A glycine, with no side chain to shield its backbone, sits in a loop at the chosen site on the target, an HTH gntR-type domain-containing protein from Bacillales.

Target sequence: MFIEIEPESTVPIYLQLAQQIIEGVAKGALKPGDSLPSVRSFAADLGMNMHTVNKAYHYLEEKEFIQIVPKKGVFIHEKGVRKASASDRQRLSKELRPIIAEALCLQLSQEDIELLVKEIILDLKEVK

Starting binder: SMRADFLRLHKKRFPDPKKDFKKYKEKYKGDPDKLKLLNKVFNAYASALEEEEDDSPDGLAYVAQASKNLQRLLRILKADGDDDQ

In silico complex, binder last:
Amino acid sequence: MFIEIEPESTVPIYLQLAQQIIEGVAKGALKPGDSLPSVRSFAADLGMNMHTVNKAYHYLEEKEFIQIVPKKGVFIHEKGVRKASASDRQRLSKELRPIIAEALCLQLSQEDIELLVKEIILDLKEVK
Amino acid sequence: SMRADFLRLHKKRFPDPKKDFKKYKEKYKGDPDKLKLLNKVFNAYASALEEEEDDSPDGLAYVAQASKNLQRLLRILKADGDDDQ
Repeated sequence: MFIEIEPESTVPIYLQLAQQIIEGVAKGALKPGDSLPSVRSFAADLGMNMHTVNKAYHYLEEKEFIQIVPKKGVFIHEKGVRKASASDRQRLSKELRPIIAEALCLQLSQEDIELLVKEIILDLKEVK
Repeated sequence: SMRADFLRLHKKRFPDPKKDFKKYKEKYKGDPDKLKLLNKVFNAYASALEEEEDDSPDGLAYVAQASKNLQRLLRILKADGDDDQ
């Protein structure tokens, strides 16, 4: 998996890493039960500080995308990612709202916004 | 500090890191070893820029390795005629 960090982004580096791992799961490139490298090994491979990778892994564990099993390693959850709760839907809606507001200010129509979402979903569903 | 020196040298050679990364990613798109080194160097820059000084053994080892990787990349660029002189 090739991880590209955007320097000087408003998104912290640990979150950029976590988001790219989530994208890998969404695309099916990372499958249920797949192993991820240790914090030290992944940091060395990516050229990142270990603290950054550790923080990304804890974020992913808290969100229930991965499980960290002492002395055995780091894995994508064996049964896959859980179904969205009402709380998950509310959080996702809150995160989308400022993006949609900006799109409307830039005079994108409802249809334009729906097309943007559809194109992103199609890209994430492409078989590799 | 080693971190400050790494950040200064990286910024001096790559004054617009986003644009510079894209430039060399395209130049080396057929060379996986150079692409991996390029990515390591720029990831290390981003990581070091965001984080505070870390004088622990792990923090010092991280910056030392980042500095070595930067020096390797600079030698490659000089050999390919991309020396910033």

Every structure here is predicted, and every effect on binding is a computational judgment of the modelled interface, not a measurement.

The binder's third helix runs past that glycine, G47, and the target's N-terminal stretch, while the second and fourth helices add flanking contacts. The starting design is the current lead until a step improves on it.

The first step is F21Y/K25S/E51N. Binder F21 and K25 both lie against target E4, K25 with a salt bridge, and loop residue E51 hydrogen-bonds to target N49 and T52. Computed binding holds steady, so the lead stays. The E4 contacts disappear, while N51 keeps the bond to T52 and new packing appears on target P7, E8 and I13, perhaps offsetting the loss.

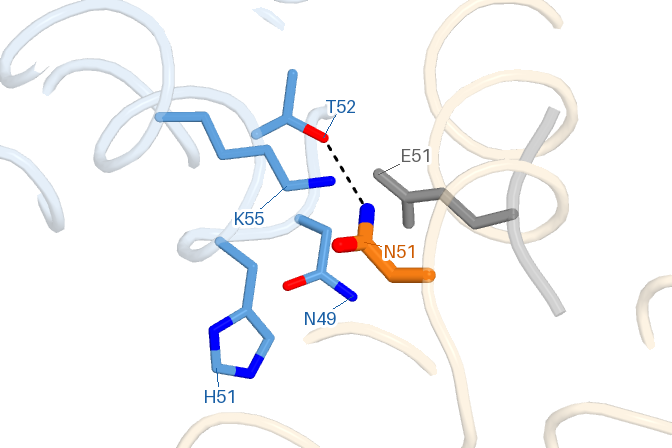
E51N near target N49, H51, T52 and K55, with the old side chain gray, the new one orange and target residues blue. The close-ups each come from a single predicted structure, whose polar contacts are dashed; a bond that most other predictions lack is treated as absent in the text.

P17R/F21Y changes two residues in helix 2, where P17 grazes target P7 and F21 rests on target E4. Computed binding goes down, and the variant cannot be placed reliably on the target. Since F21Y was tolerated earlier, suspicion falls on the arginine, though neither mutation is tested alone.

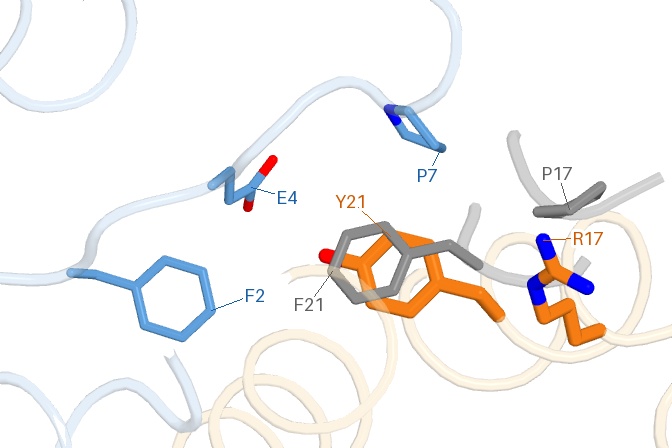
F21Y and P17R, laid onto the earlier design's pose, with target F2, E4 and P7.

F21L/K36Y/E51H replaces the phenylalanine on target E4, the lysine paired with target D45, and the glutamate bonded to target N49 and T52. There is little change in computed binding. L21 shifts to target P7, Y36 hydrogen-bonds to D45, and the new histidine lies against target N49, H51 and T52. Uncharged partners seem acceptable here, but none is kept.

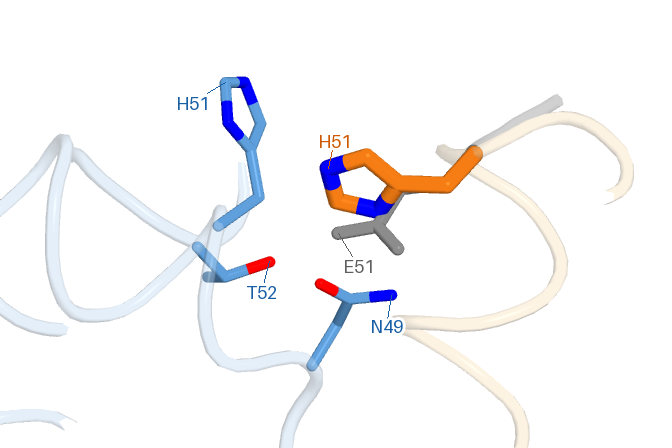
E51H beside target N49, H51 and T52.

In A44N/E50I/D58I, binder A44 has a backbone hydrogen bond with target G47, E50 touches target P12 and bonds to the I13 backbone, and D58 forms a salt bridge with target R40. Computed binding goes down. N44 adds a bond to G47, but the isoleucines cannot reproduce the I13 bond or the salt bridge. Those losses may contribute, along with lost contacts at target M48 and N49.

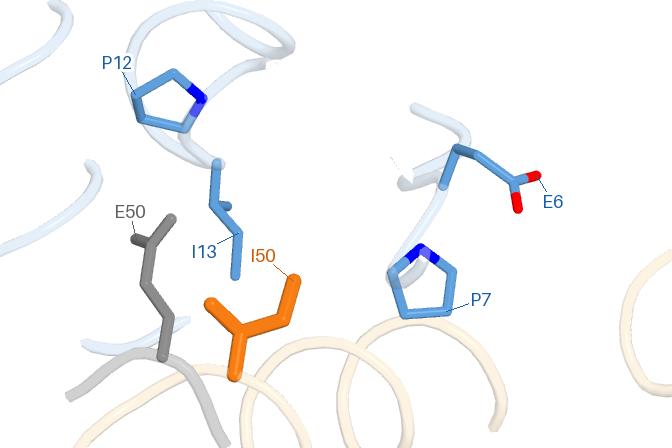
E50I with target E6, P7, P12 and I13.

F21R/A79S alters the ring on target E4 and a helix 4 alanine with no lasting target contact. Computed binding stays level, and the lead is unchanged. R21 still lies along E4 and bonds to the target I5 backbone, suggesting that a long side chain can stand in for the ring.

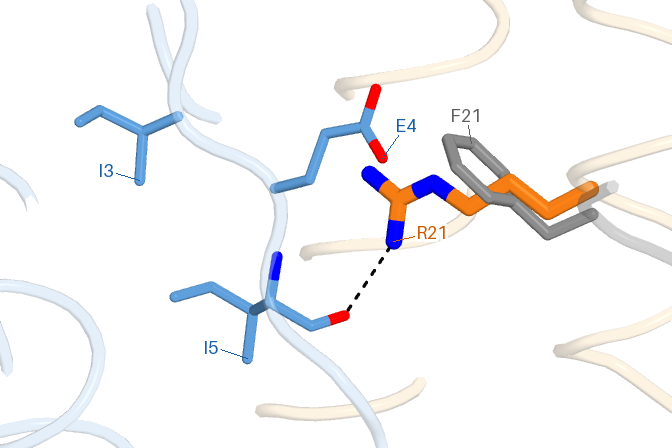
F21R alongside target I3, E4 and I5.

Next comes K11A/L49I. Binder K11 only brushes target E8, and L49 makes no consistent contact. Again computed binding is about the same, and neither mutation is retained. A11 is out of contact and I49 just reaches target P7, so both probably lie too far out to matter much.

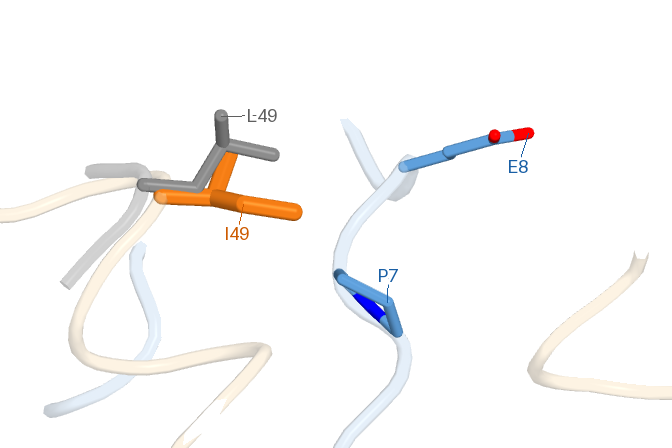
L49I near target P7 and E8.

K40R/N43Q lengthens two helix 3 side chains. K40 lies over target D45 and G47, while N43 nestles against target I5 and M48 and bonds to the L46 backbone. Computed binding goes down, with no dependable bound arrangement. Both swaps preserve chemical character, so length or shape may be the problem: an amide that reaches farther can miss its backbone partner.

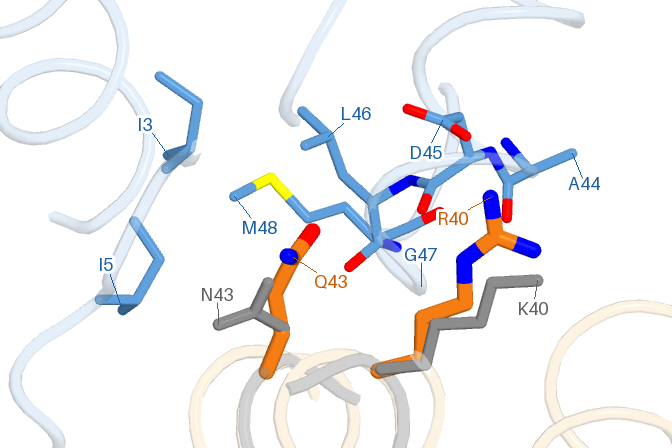
N43Q and K40R, laid onto the earlier design's pose, with target I3, I5 and A44 through M48.

P17N/S47M/E50I changes the proline near target P7, a serine loosely touching target I13, M48, N49 and T52, and the glutamate bonded to I13. Computed binding barely moves, so the lead stands. M47 settles against I13, M48 and N49, and I50 against P7 and I13. Added nonpolar contact may compensate for the missing hydrogen bond, and E50I evidently need not be costly.

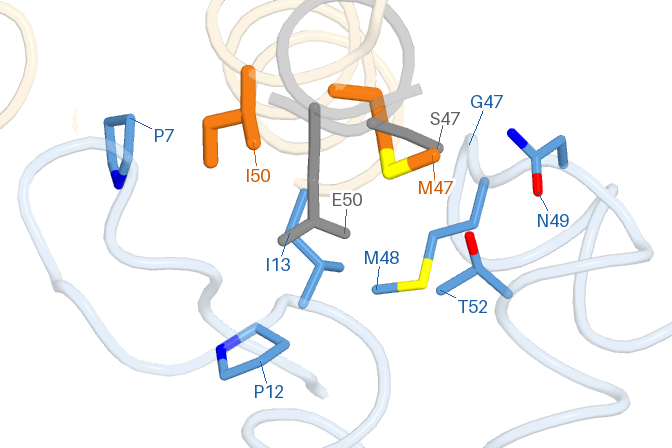
S47M and E50I with target P7, P12, I13, G47, M48, N49 and T52.

F21W/S47V revisits the ring on target E4 and that loosely fitting serine. Computed binding goes up, and this becomes the current lead. W21 spans target F2 and E4 and hydrogen-bonds to E4, V47 fits against I13 and M48, and binder L35 now meets F2. Both mutations plausibly cover more nonpolar surface, though their shares cannot be separated.

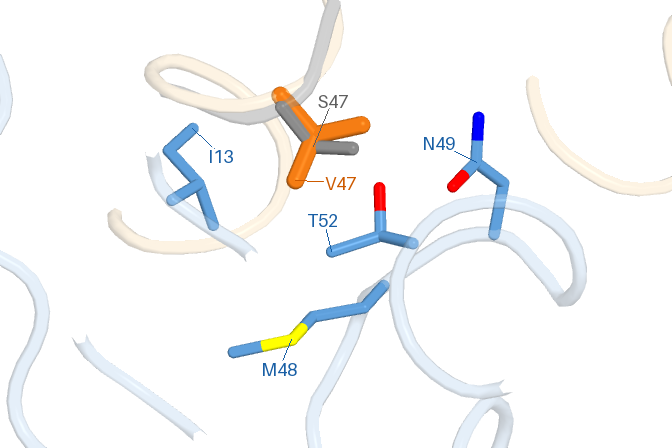
S47V with target I13, M48, N49 and T52.

A44I/A46Q enlarges two alanines, A44 at the backbone bond to target G47 and A46 against target I5 and P7. Computed binding goes down sharply. Those contacts survive and I44 adds packing on G47, although binder N43 loses touch with target M48. The contacts hardly explain so large a drop, but crowding where the chains approach closely is possible.

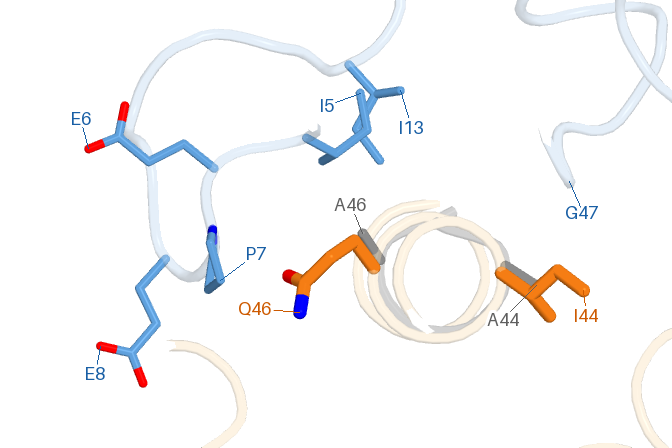
A46Q and A44I with target I5 through E8, I13 and G47.

In R3H/D58E, binder R3 has no regular contact, and D58 in the current lead only skims target M50. Computed binding goes up, and both mutations are carried forward. Neither new residue holds a contact. Binder Y62 gains packing on target G47, but the reason for the improvement remains unclear.

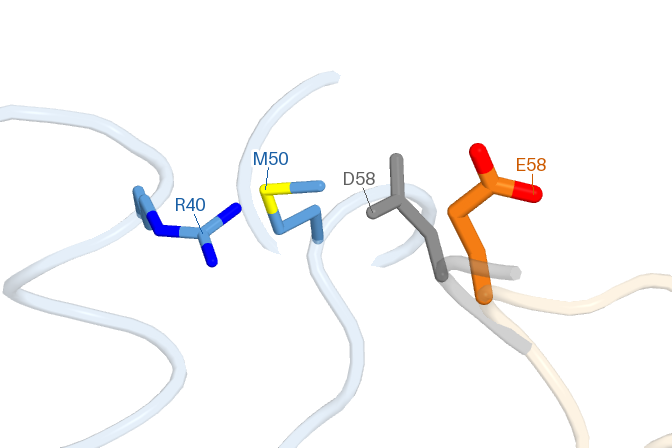
D58E with target R40 and M50.

N43L/Y62W replaces the asparagine now bonded to the backbone at target I3 and L46, and the tyrosine that bonds to target G47 and covers M48 and N49. Computed binding goes down steeply, and no convincing complex emerges. Leucine cannot make side-chain hydrogen bonds and tryptophan lacks the tyrosine's hydroxyl, so either could leave target backbone groups unpaired.

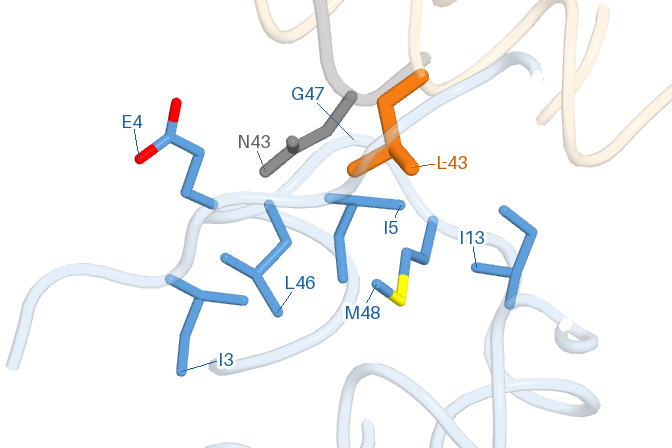
N43L with target I3 through I5, I13 and L46 through M48.

L49K/E50W changes a leucine at the fringe of target P7 and E8 and the glutamate bonded to the target I13 backbone. Computed binding goes down. This happens although K49 forms a salt bridge with E8 and W50 spreads over target T10 through I13. These exposed contacts may not repay the lost backbone bond.

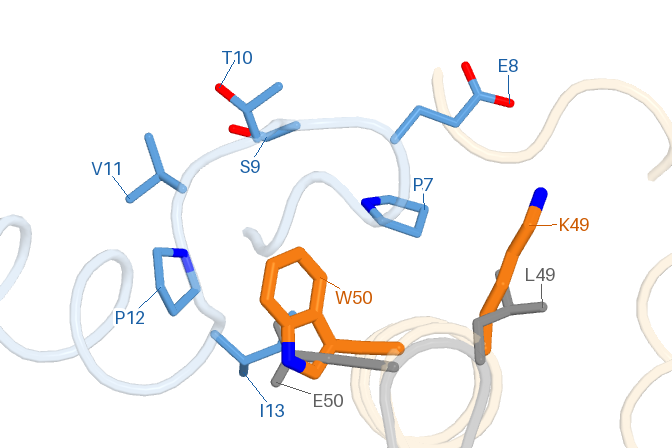
E50W and L49K along target P7 through I13.

H10F/Y45F/A48L alters one residue in helix 1 and two in helix 3, none in sustained contact with the target. Computed binding goes up, making this the current lead. F45 now rests on target P7, a natural partner for an aromatic ring. F10 and L48 remain off the interface and might improve the binder's own packing, but no mutation is isolated.

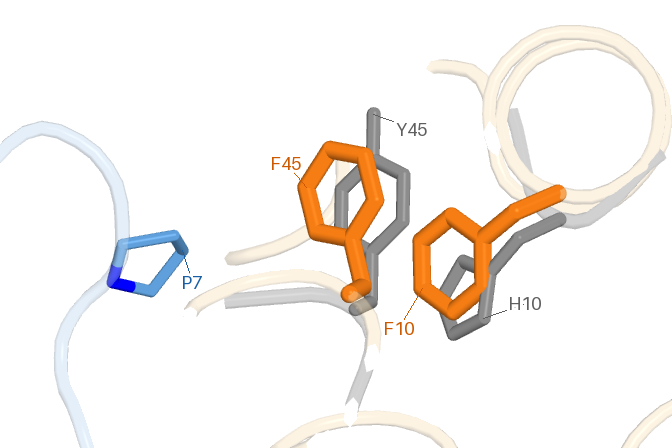
Y45F and H10F with target P7.

A46W/V47Y/E51W puts aromatics in place of the alanine on target I5 and P7, the valine on target I13 and M48, and the glutamate bonded to target N49 and T52. Computed binding goes down by a wide margin, leaving the binder's placement uncertain. Three large rings probably overfill this surface.

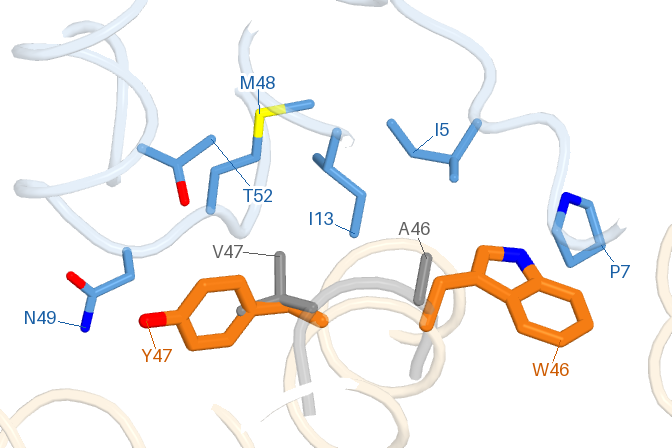
A46W and V47Y with target I5, P7, I13, M48, N49 and T52.

K18L/L35F/N43G changes a lysine glancing off target E6, the leucine on target F2, and the asparagine bridging target I3 and L46. Computed binding goes down heavily, without a trustworthy docked structure. Glycine removes the bridging amide and can destabilize a helix, a likely cause, though the other mutations may contribute.

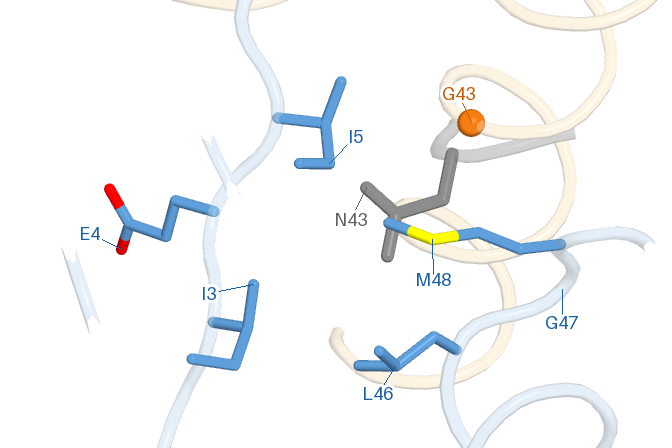
N43G with target I3 through I5 and L46 through M48.

The best design overall carries R3H/H10F/F21W/Y45F/S47V/A48L/D58E. Its computed binding is far above the starting design's, and its interface is predicted with confidence.

Final binder: SMHADFLRLFKKRFPDPKKDWKKYKEKYKGDPDKLKLLNKVFNAFAVLLEEEEDDSPEGLAYVAQASKNLQRLLRILKADGDDDQ

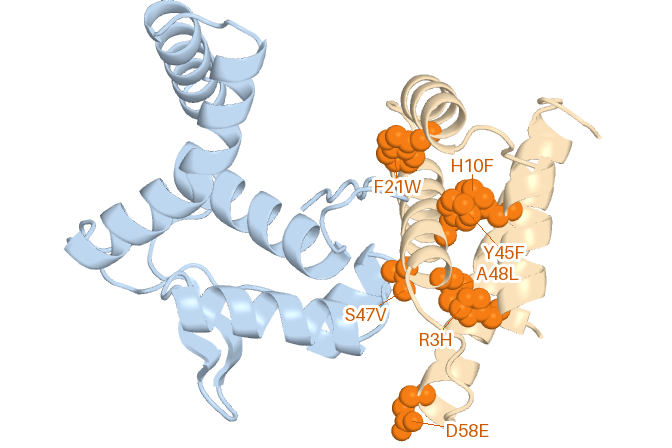
The final complex, target pale blue and binder pale orange, with side chains that differ from the start as orange spheres.

On this target, the predictions favor polar partners for exposed backbone, surrounded by well-fitted nonpolar contacts. Binder N43 bridges target I3 and L46, while A44 and Y62 bond to target G47. Every variant replacing N43 lowers computed binding, although always alongside other mutations.

Around this center, the favored binder offers W21 and L35 to target F2, small A46 to I5 and P7, aromatic F45 to P7, and nonpolar V47 to I13 and M48. At the rim, binder K25 and K36 pair with target E4 and D45, E50 bonds to I13, and E51 to N49 and T52, but each of these can be replaced in some combination. The predictions argue against losing the amide at binder position 43, enlarging the alanines at 44 and 46, or crowding large aromatics onto the end of helix 3.